# Binder edits against an abortive infection protein-like domain

The target is Abortive infection protein-like C-terminal domain-containing protein, possibly represented here by a single domain.

Target sequence: MREKVDKTIGKIIPDSVVKFNAVYNNLKTENEENWSNAVHSCRKILKDLADSIYPPTDDIEKEVDGKLKKIELGEERYINRILEFIDNKSDSESFKSVVGSQLRFIGDRLISILEASHKGSHTTIVSKEEANRVVVYTYLLIGDILSLVDIKI

Starting binder sequence: QELTPKEREILETAIELSKEMKERLEELEERAKEEGMSEEEYAEEVGEIQAEQQEKAFERFTKVLQ

Structure prediction before any mutation:
Amino acid sequence: MREKVDKTIGKIIPDSVVKFNAVYNNLKTENEENWSNAVHSCRKILKDLADSIYPPTDDIEKEVDGKLKKIELGEERYINRILEFIDNKSDSESFKSVVGSQLRFIGDRLISILEASHKGSHTTIVSKEEANRVVVYTYLLIGDILSLVDIKI
Amino acid sequence: QELTPKEREILETAIELSKEMKERLEELEERAKEEGMSEEEYAEEVGEIQAEQQEKAFERFTKVLQ
Repeated sequence: MREKVDKTIGKIIPDSVVKFNAVYNNLKTENEENWSNAVHSCRKILKDLADSIYPPTDDIEKEVDGKLKKIELGEERYINRILEFIDNKSDSESFKSVVGSQLRFIGDRLISILEASHKGSHTTIVSKEEANRVVVYTYLLIGDILSLVDIKI
Repeated sequence: QELTPKEREILETAIELSKEMKERLEELEERAKEEGMSEEEYAEEVGEIQAEQQEKAFERFTKVLQ
């Protein structure tokens, strides 16, 4: 008897999976606002993923390079929560490094978009190529998370 | 609640790419230990695996998303 993939995915990645069709439709247009909307949809996907696999919690301290560092794990620190999940689930330093760099790239793009919005700029900083990269990395990350929990499709 | 065929194909592709990368990184880790690979050589090999995965992912997801 095989385990149903949809039931397991629904436990980990609830409504976020449904939204990728809308993300792709926004990428297909030649409209900078739609490209930015695709990137914002990735933020929602990543936040929902984080809330499922590592709910918001109290900050922790970890030793990094011989020094204790505070790692914030609150509601808005969803990138940190995903990174902590990966760190707990994998012993491979190279895998954690690769996935971490992809996740930080996505996080940096999302921060840049928010800053442009706050300044009242009508000039988007997201090109189609950048939006495509954020979308691809987001789905690679979803694959990485699913592979860490042994999801079989 | 249920995955559409396209959603399933995207997730299956993502999982396959992740498993391929993990296998390559594990093989590199074993080779690096056996050969006494320097940190610089190791980081370069990791970067090559990552770059190849990213390029493959662009091709695979673009095909599915069209």

All structures and effects described here are model predictions, and none has been checked by experiment.

## Contacts around target Tyr24 and Val136

The first candidate has phenylalanine in place of Lys6, in the binder's first helix, and ranks level with the starting design. The lysine only grazes target Asn21, whereas the ring lies against Phe20, Asn21 and Tyr24. This broader contact brings no evident gain, and the starting design remains the baseline.

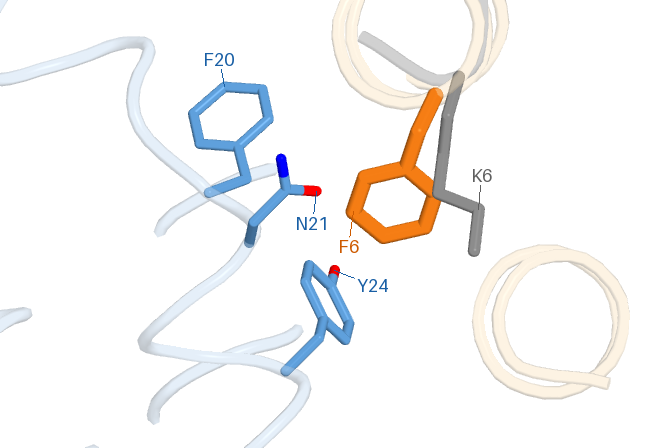
Phenylalanine in place of binder Lys6 near Phe20, Asn21 and Tyr24, with the old side chain gray, the new one orange and target residues blue. Dashes in these pictures mark polar contacts in a single prediction; some don't hold up in repeat predictions, and the text doesn't count them.

Methionine in place of Leu65, at the end of the second helix, is predicted to be tolerated. The flexible, nonpolar side chain keeps leucine's contact with target Tyr24 and also reaches Phe20. Losses elsewhere, including binder Phe58's contacts with target Arg133 and Val136, may offset this.

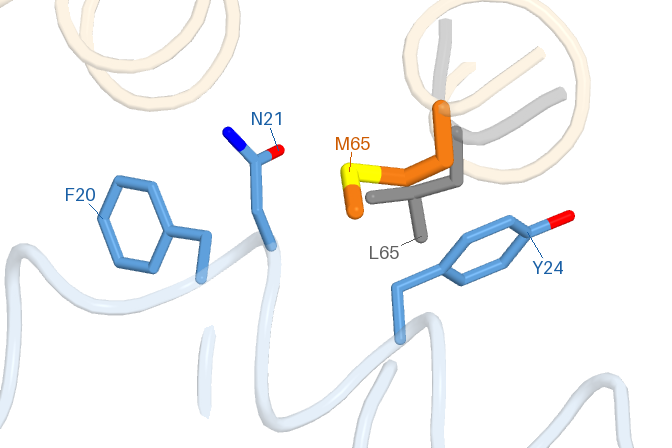
Methionine in place of binder Leu65, with target Phe20, Asn21 and Tyr24.

With aspartate in place of Phe58, also in the second helix, the candidate ranks lower. The ring rests on target Arg133 and Val136, while aspartate merely brushes Val136 and forms no salt bridge with the arginine. An unpaired charge beside a nonpolar side chain may be the cost.

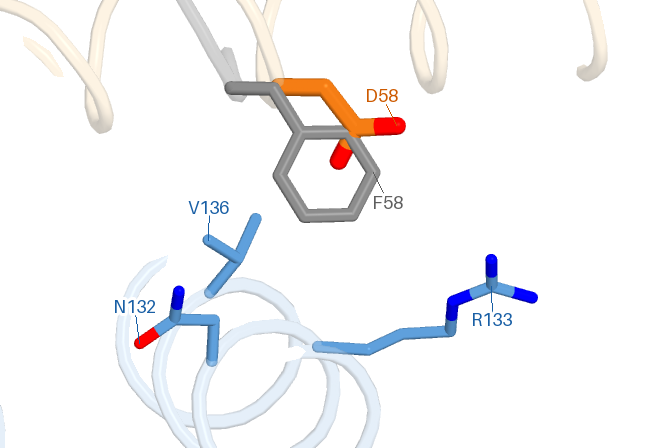
Aspartate in place of binder Phe58, with target Asn132, Arg133 and Val136.

Tyrosine in place of Phe58 leaves the ranking essentially unchanged. Although still aromatic, it makes only glancing contact with target Asn132 and Val136. Nearby, binder Gln54 takes over from Gln53 as the hydrogen-bond partner of target Gln102.

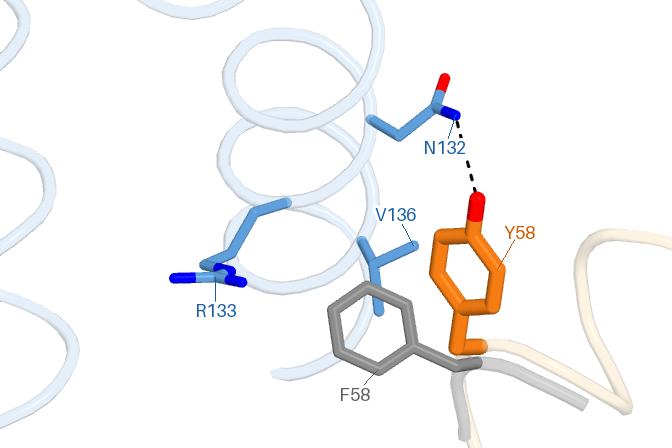
Tyrosine in place of binder Phe58, with target Asn132, Arg133 and Val136.

## Contacts from target Phe95 to Val136

Phenylalanine in place of Lys22, in the first helix, gives a poorer predicted binder. Both side chains contact target Phe95, but binder Gln53 now loses target Gln102 and Leu140, and binder Phe58 shifts from target Arg133 toward Asn132. The rigid ring may be too bulky to fit without disturbing the second helix's contacts.

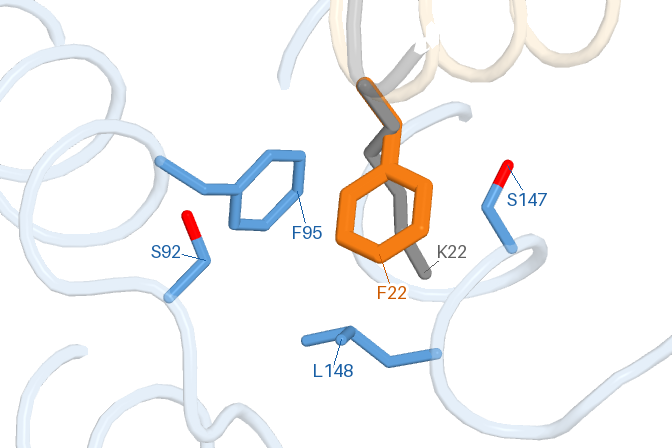
Phenylalanine in place of binder Lys22, with target Ser92, Phe95, Ser147 and Leu148.

Alanine in place of Phe58 ranks about the same as the baseline. It gives up the ring's contact with target Arg133 and scarcely reaches Val136. The ring therefore seems dispensable, suggesting that aspartate's penalty comes from its charge more than from lost packing.

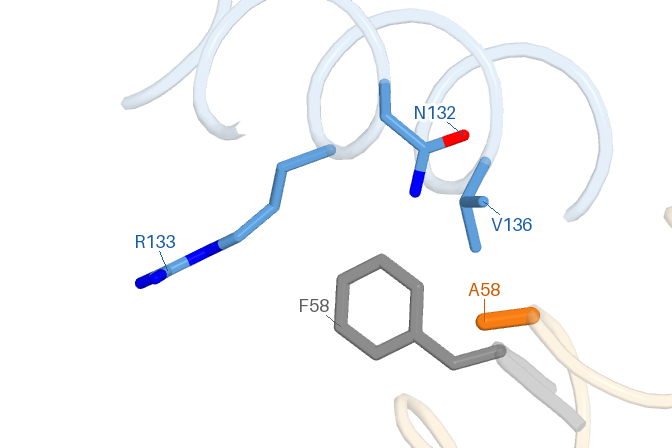
Alanine in place of binder Phe58, with target Asn132, Arg133 and Val136.

Leucine in place of Lys22 is predicted to be tolerated. It preserves the contact with target Phe95, and binder Gln53 stays against target Leu140. The position appears to accept an aliphatic side chain, charged or not, more readily than an aromatic ring.

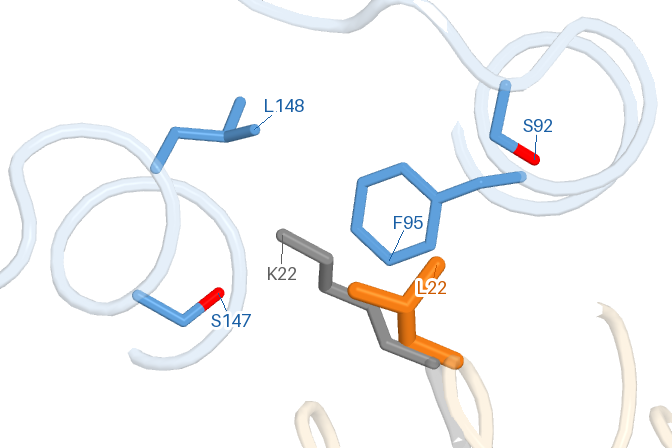
Leucine in place of binder Lys22, with target Ser92, Phe95, Ser147 and Leu148.

The ranking holds steady with histidine in place of Gln53, in the second helix. Histidine retains the contact with target Leu140 but loses the hydrogen bond to Gln102, while binder Glu12 gains a salt bridge with target Arg2. The lost bond, absent from several other tolerated candidates, seems to matter little.

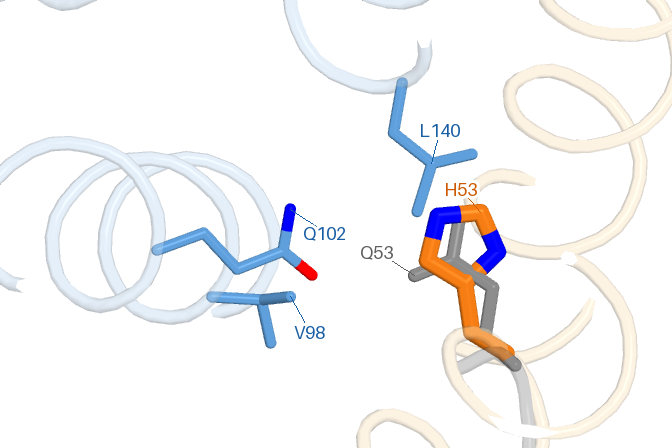
Histidine in place of binder Gln53, with target Val98, Gln102 and Leu140.

## The binder's first helix and N-terminal loop

Glutamine in place of Lys6 makes neither a better nor a poorer predicted binder. A faint contact with target Asn21 becomes a hydrogen bond, perhaps worth little because both amides could otherwise bond to water. The baseline is still the starting design.

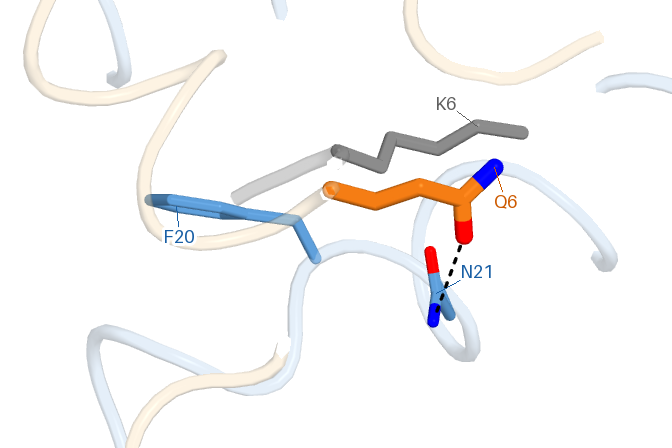
Glutamine in place of binder Lys6, with target Phe20 and Asn21.

Glycine in place of Ser18, midway along the first helix, ranks higher. Serine hydrogen-bonds to target Asp144 and Ser147, whereas glycine sits lightly against Phe95, Gly143, Asp144 and Ser147. Elsewhere, binder Lys19 gains contact with target Ser147, and binder Glu29 bonds to the backbone of target Ser94. Removing the side chain may let the helices settle together more favorably, outweighing the lost hydrogen bonds. This candidate becomes the baseline.

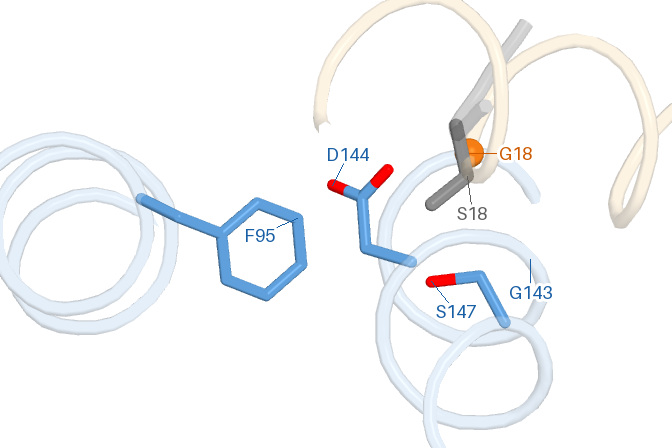
Glycine in place of binder Ser18, with target Phe95, Gly143, Asp144 and Ser147.

On this baseline, phenylalanine in place of Lys6 again has no appreciable effect on the ranking. The ring exchanges lysine's marginal contact with target Asn21 for contact with Phe20 and Tyr24. As before, covering this aromatic patch from position 6 seems to add little.

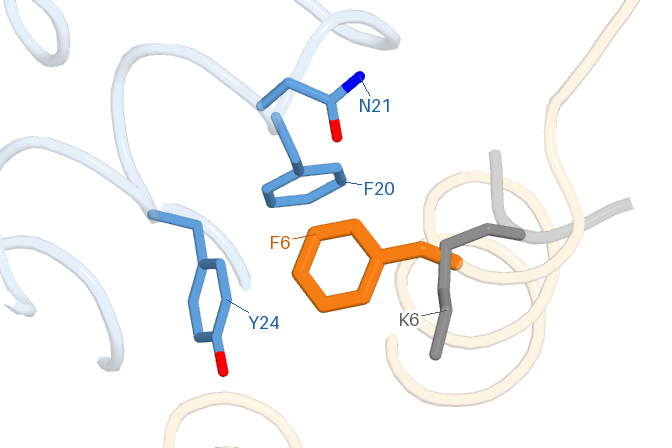
Phenylalanine in place of binder Lys6, with target Phe20, Asn21 and Tyr24.

Serine in place of Lys19 is predicted to be neutral. The long lysine lies against target Ser147, which serine hardly reaches. That contact is thus unlikely to account for the benefit of Gly18 by itself.

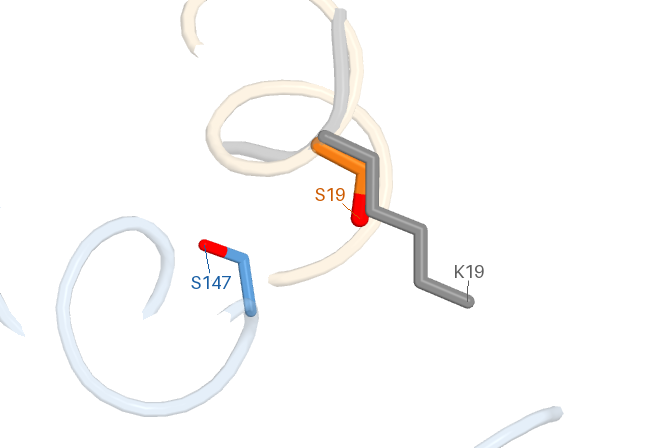
Serine in place of binder Lys19, with target Ser147.

A candidate with aspartate in place of Gln1, in the N-terminal loop, ranks alongside the baseline. Glutamine touches target Gly10, while aspartate has no persistent partner. The chain end is probably mobile enough to leave the charge in water.

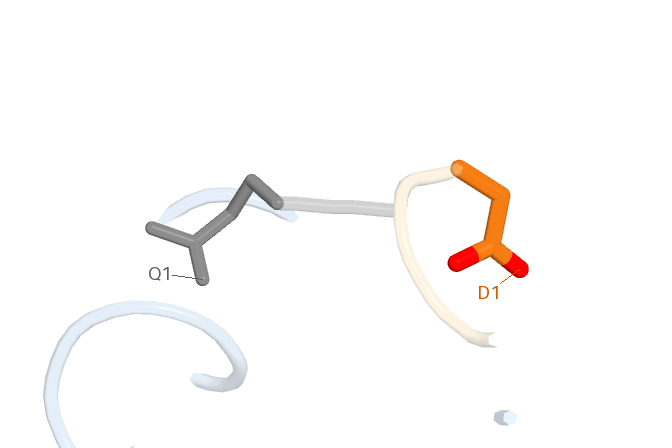
Aspartate in place of binder Gln1, with the old binder laid onto the new pose and no target residue close enough to draw.

Asparagine in place of Gln1 is likewise predicted to be tolerated. The shorter amide also loses target Gly10 and finds no stable alternative, so this terminal contact appears unimportant.

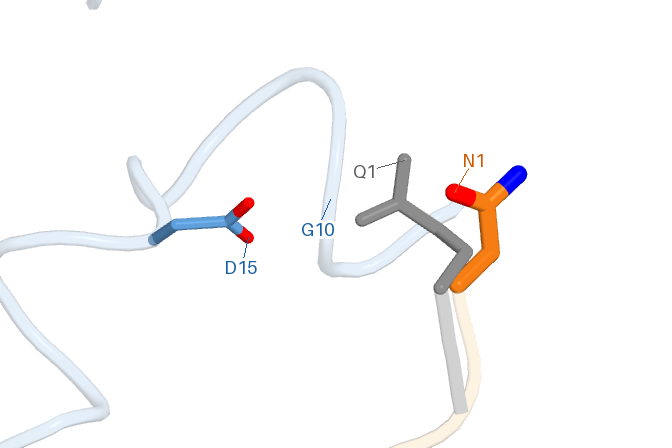
Asparagine in place of binder Gln1, with target Gly10 and Asp15.

Leucine in place of Ile15 gives a comparable predicted binder. Both isomers nestle against target Leu146 and Ile153, so this nonpolar patch seems to accept either branching pattern.

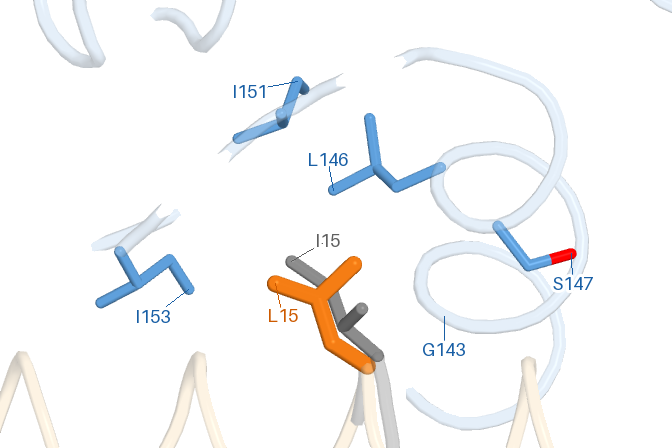
Leucine in place of binder Ile15, with target Gly143, Leu146, Ser147, Ile151 and Ile153.

Lysine in place of Ala14 is predicted to be severely damaging. Alanine lightly touches target Tyr139, Gly143 and Asp144. Lysine presses against Tyr139 and Ile142 and hydrogen-bonds to the backbone of target Val17, while binder Tyr42 and Phe58 lose contacts farther away. A long, charged side chain probably cannot enter this tight, largely nonpolar space without shifting the binder.

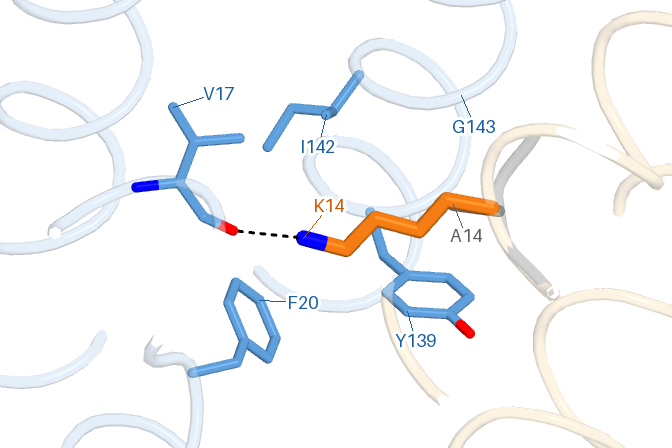
Lysine in place of binder Ala14, with target Val17, Phe20, Tyr139, Ile142 and Gly143.

## The surface around target Tyr137 and Leu140

Lysine in place of Leu17, in the first helix, ranks on a par with the baseline. Leucine's contact with target Leu140 disappears, and lysine finds no lasting partner, presumably turning toward solvent. New hydrogen bonds from the backbones of binder Ile10 and Ala14 to target Tyr139 may compensate. The baseline still carries only Gly18 as an edit.

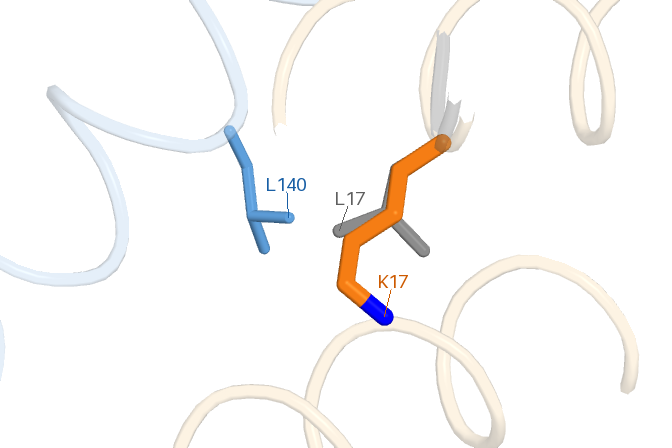
Lysine in place of binder Leu17, with target Leu140.

Glycine in place of Gln54, in the second helix, is predicted to be advantageous. Glutamine leans on target Tyr137, whereas glycine makes no consistent contact. Binder Ile10, Ala14 and Lys22 gain contacts with target Asn21, Tyr139 and Ser147, respectively, but Ile10, Ile15 and Leu17 lose target Phe20, Ile153 and Leu140. The binder may seat better without the side chain, although these mixed changes do not clearly explain the gain. The edit is retained.

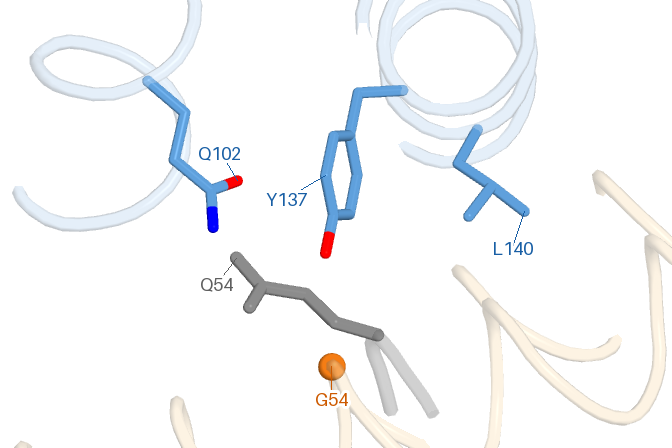
Glycine in place of binder Gln54, with target Gln102, Tyr137 and Leu140.

## The complete interface

The best design has glycine in place of both Ser18 and Gln54. It ranks far higher than the starting design, and its interface is predicted with confidence.

Final binder sequence: QELTPKEREILETAIELGKEMKERLEELEERAKEEGMSEEEYAEEVGEIQAEQGEKAFERFTKVLQ

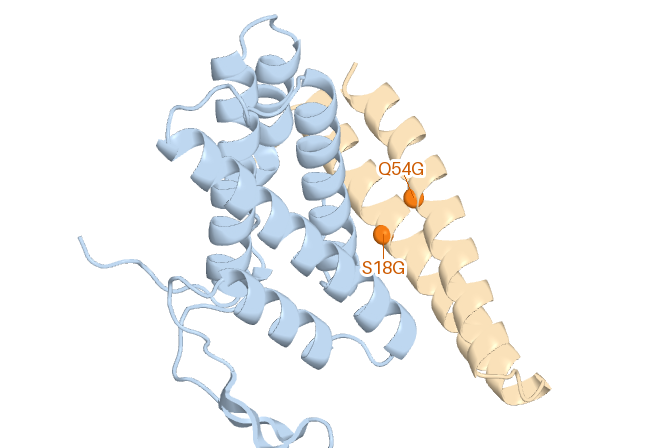
The final complex, with the target pale blue, the binder pale orange and the changed positions shown as orange spheres.

The modelled interface rests largely on nonpolar side chains. Binder Leu11 and Ile15 cover target Ile13, Leu146 and Ile153, while binder Met21 and Leu25 meet target Phe95 and Val98. Binder Ile10, Ala57, Phe61 and Leu65 cover the surface formed by target Phe20, Tyr24, Tyr139 and Leu140. Binder Glu29 and Tyr42 add hydrogen bonds around target Ser94, and binder Glu7 pairs with target Lys19. Of these binder positions, only 15 and 65 are varied, and each accepts a similar nonpolar residue, so the others' importance is inferred from structure alone.

The predictions favor leaving room against this target: glycine at binder positions 18 and 54, even at the expense of existing contacts, and small alanine at 14. They accept lysine or leucine at 22 and phenylalanine, tyrosine or alanine at 58, and are indifferent to the edits tried at 1, 6, 17, 19 and 53. They disfavor phenylalanine at 22, aspartate at 58 and, most strongly, lysine at 14.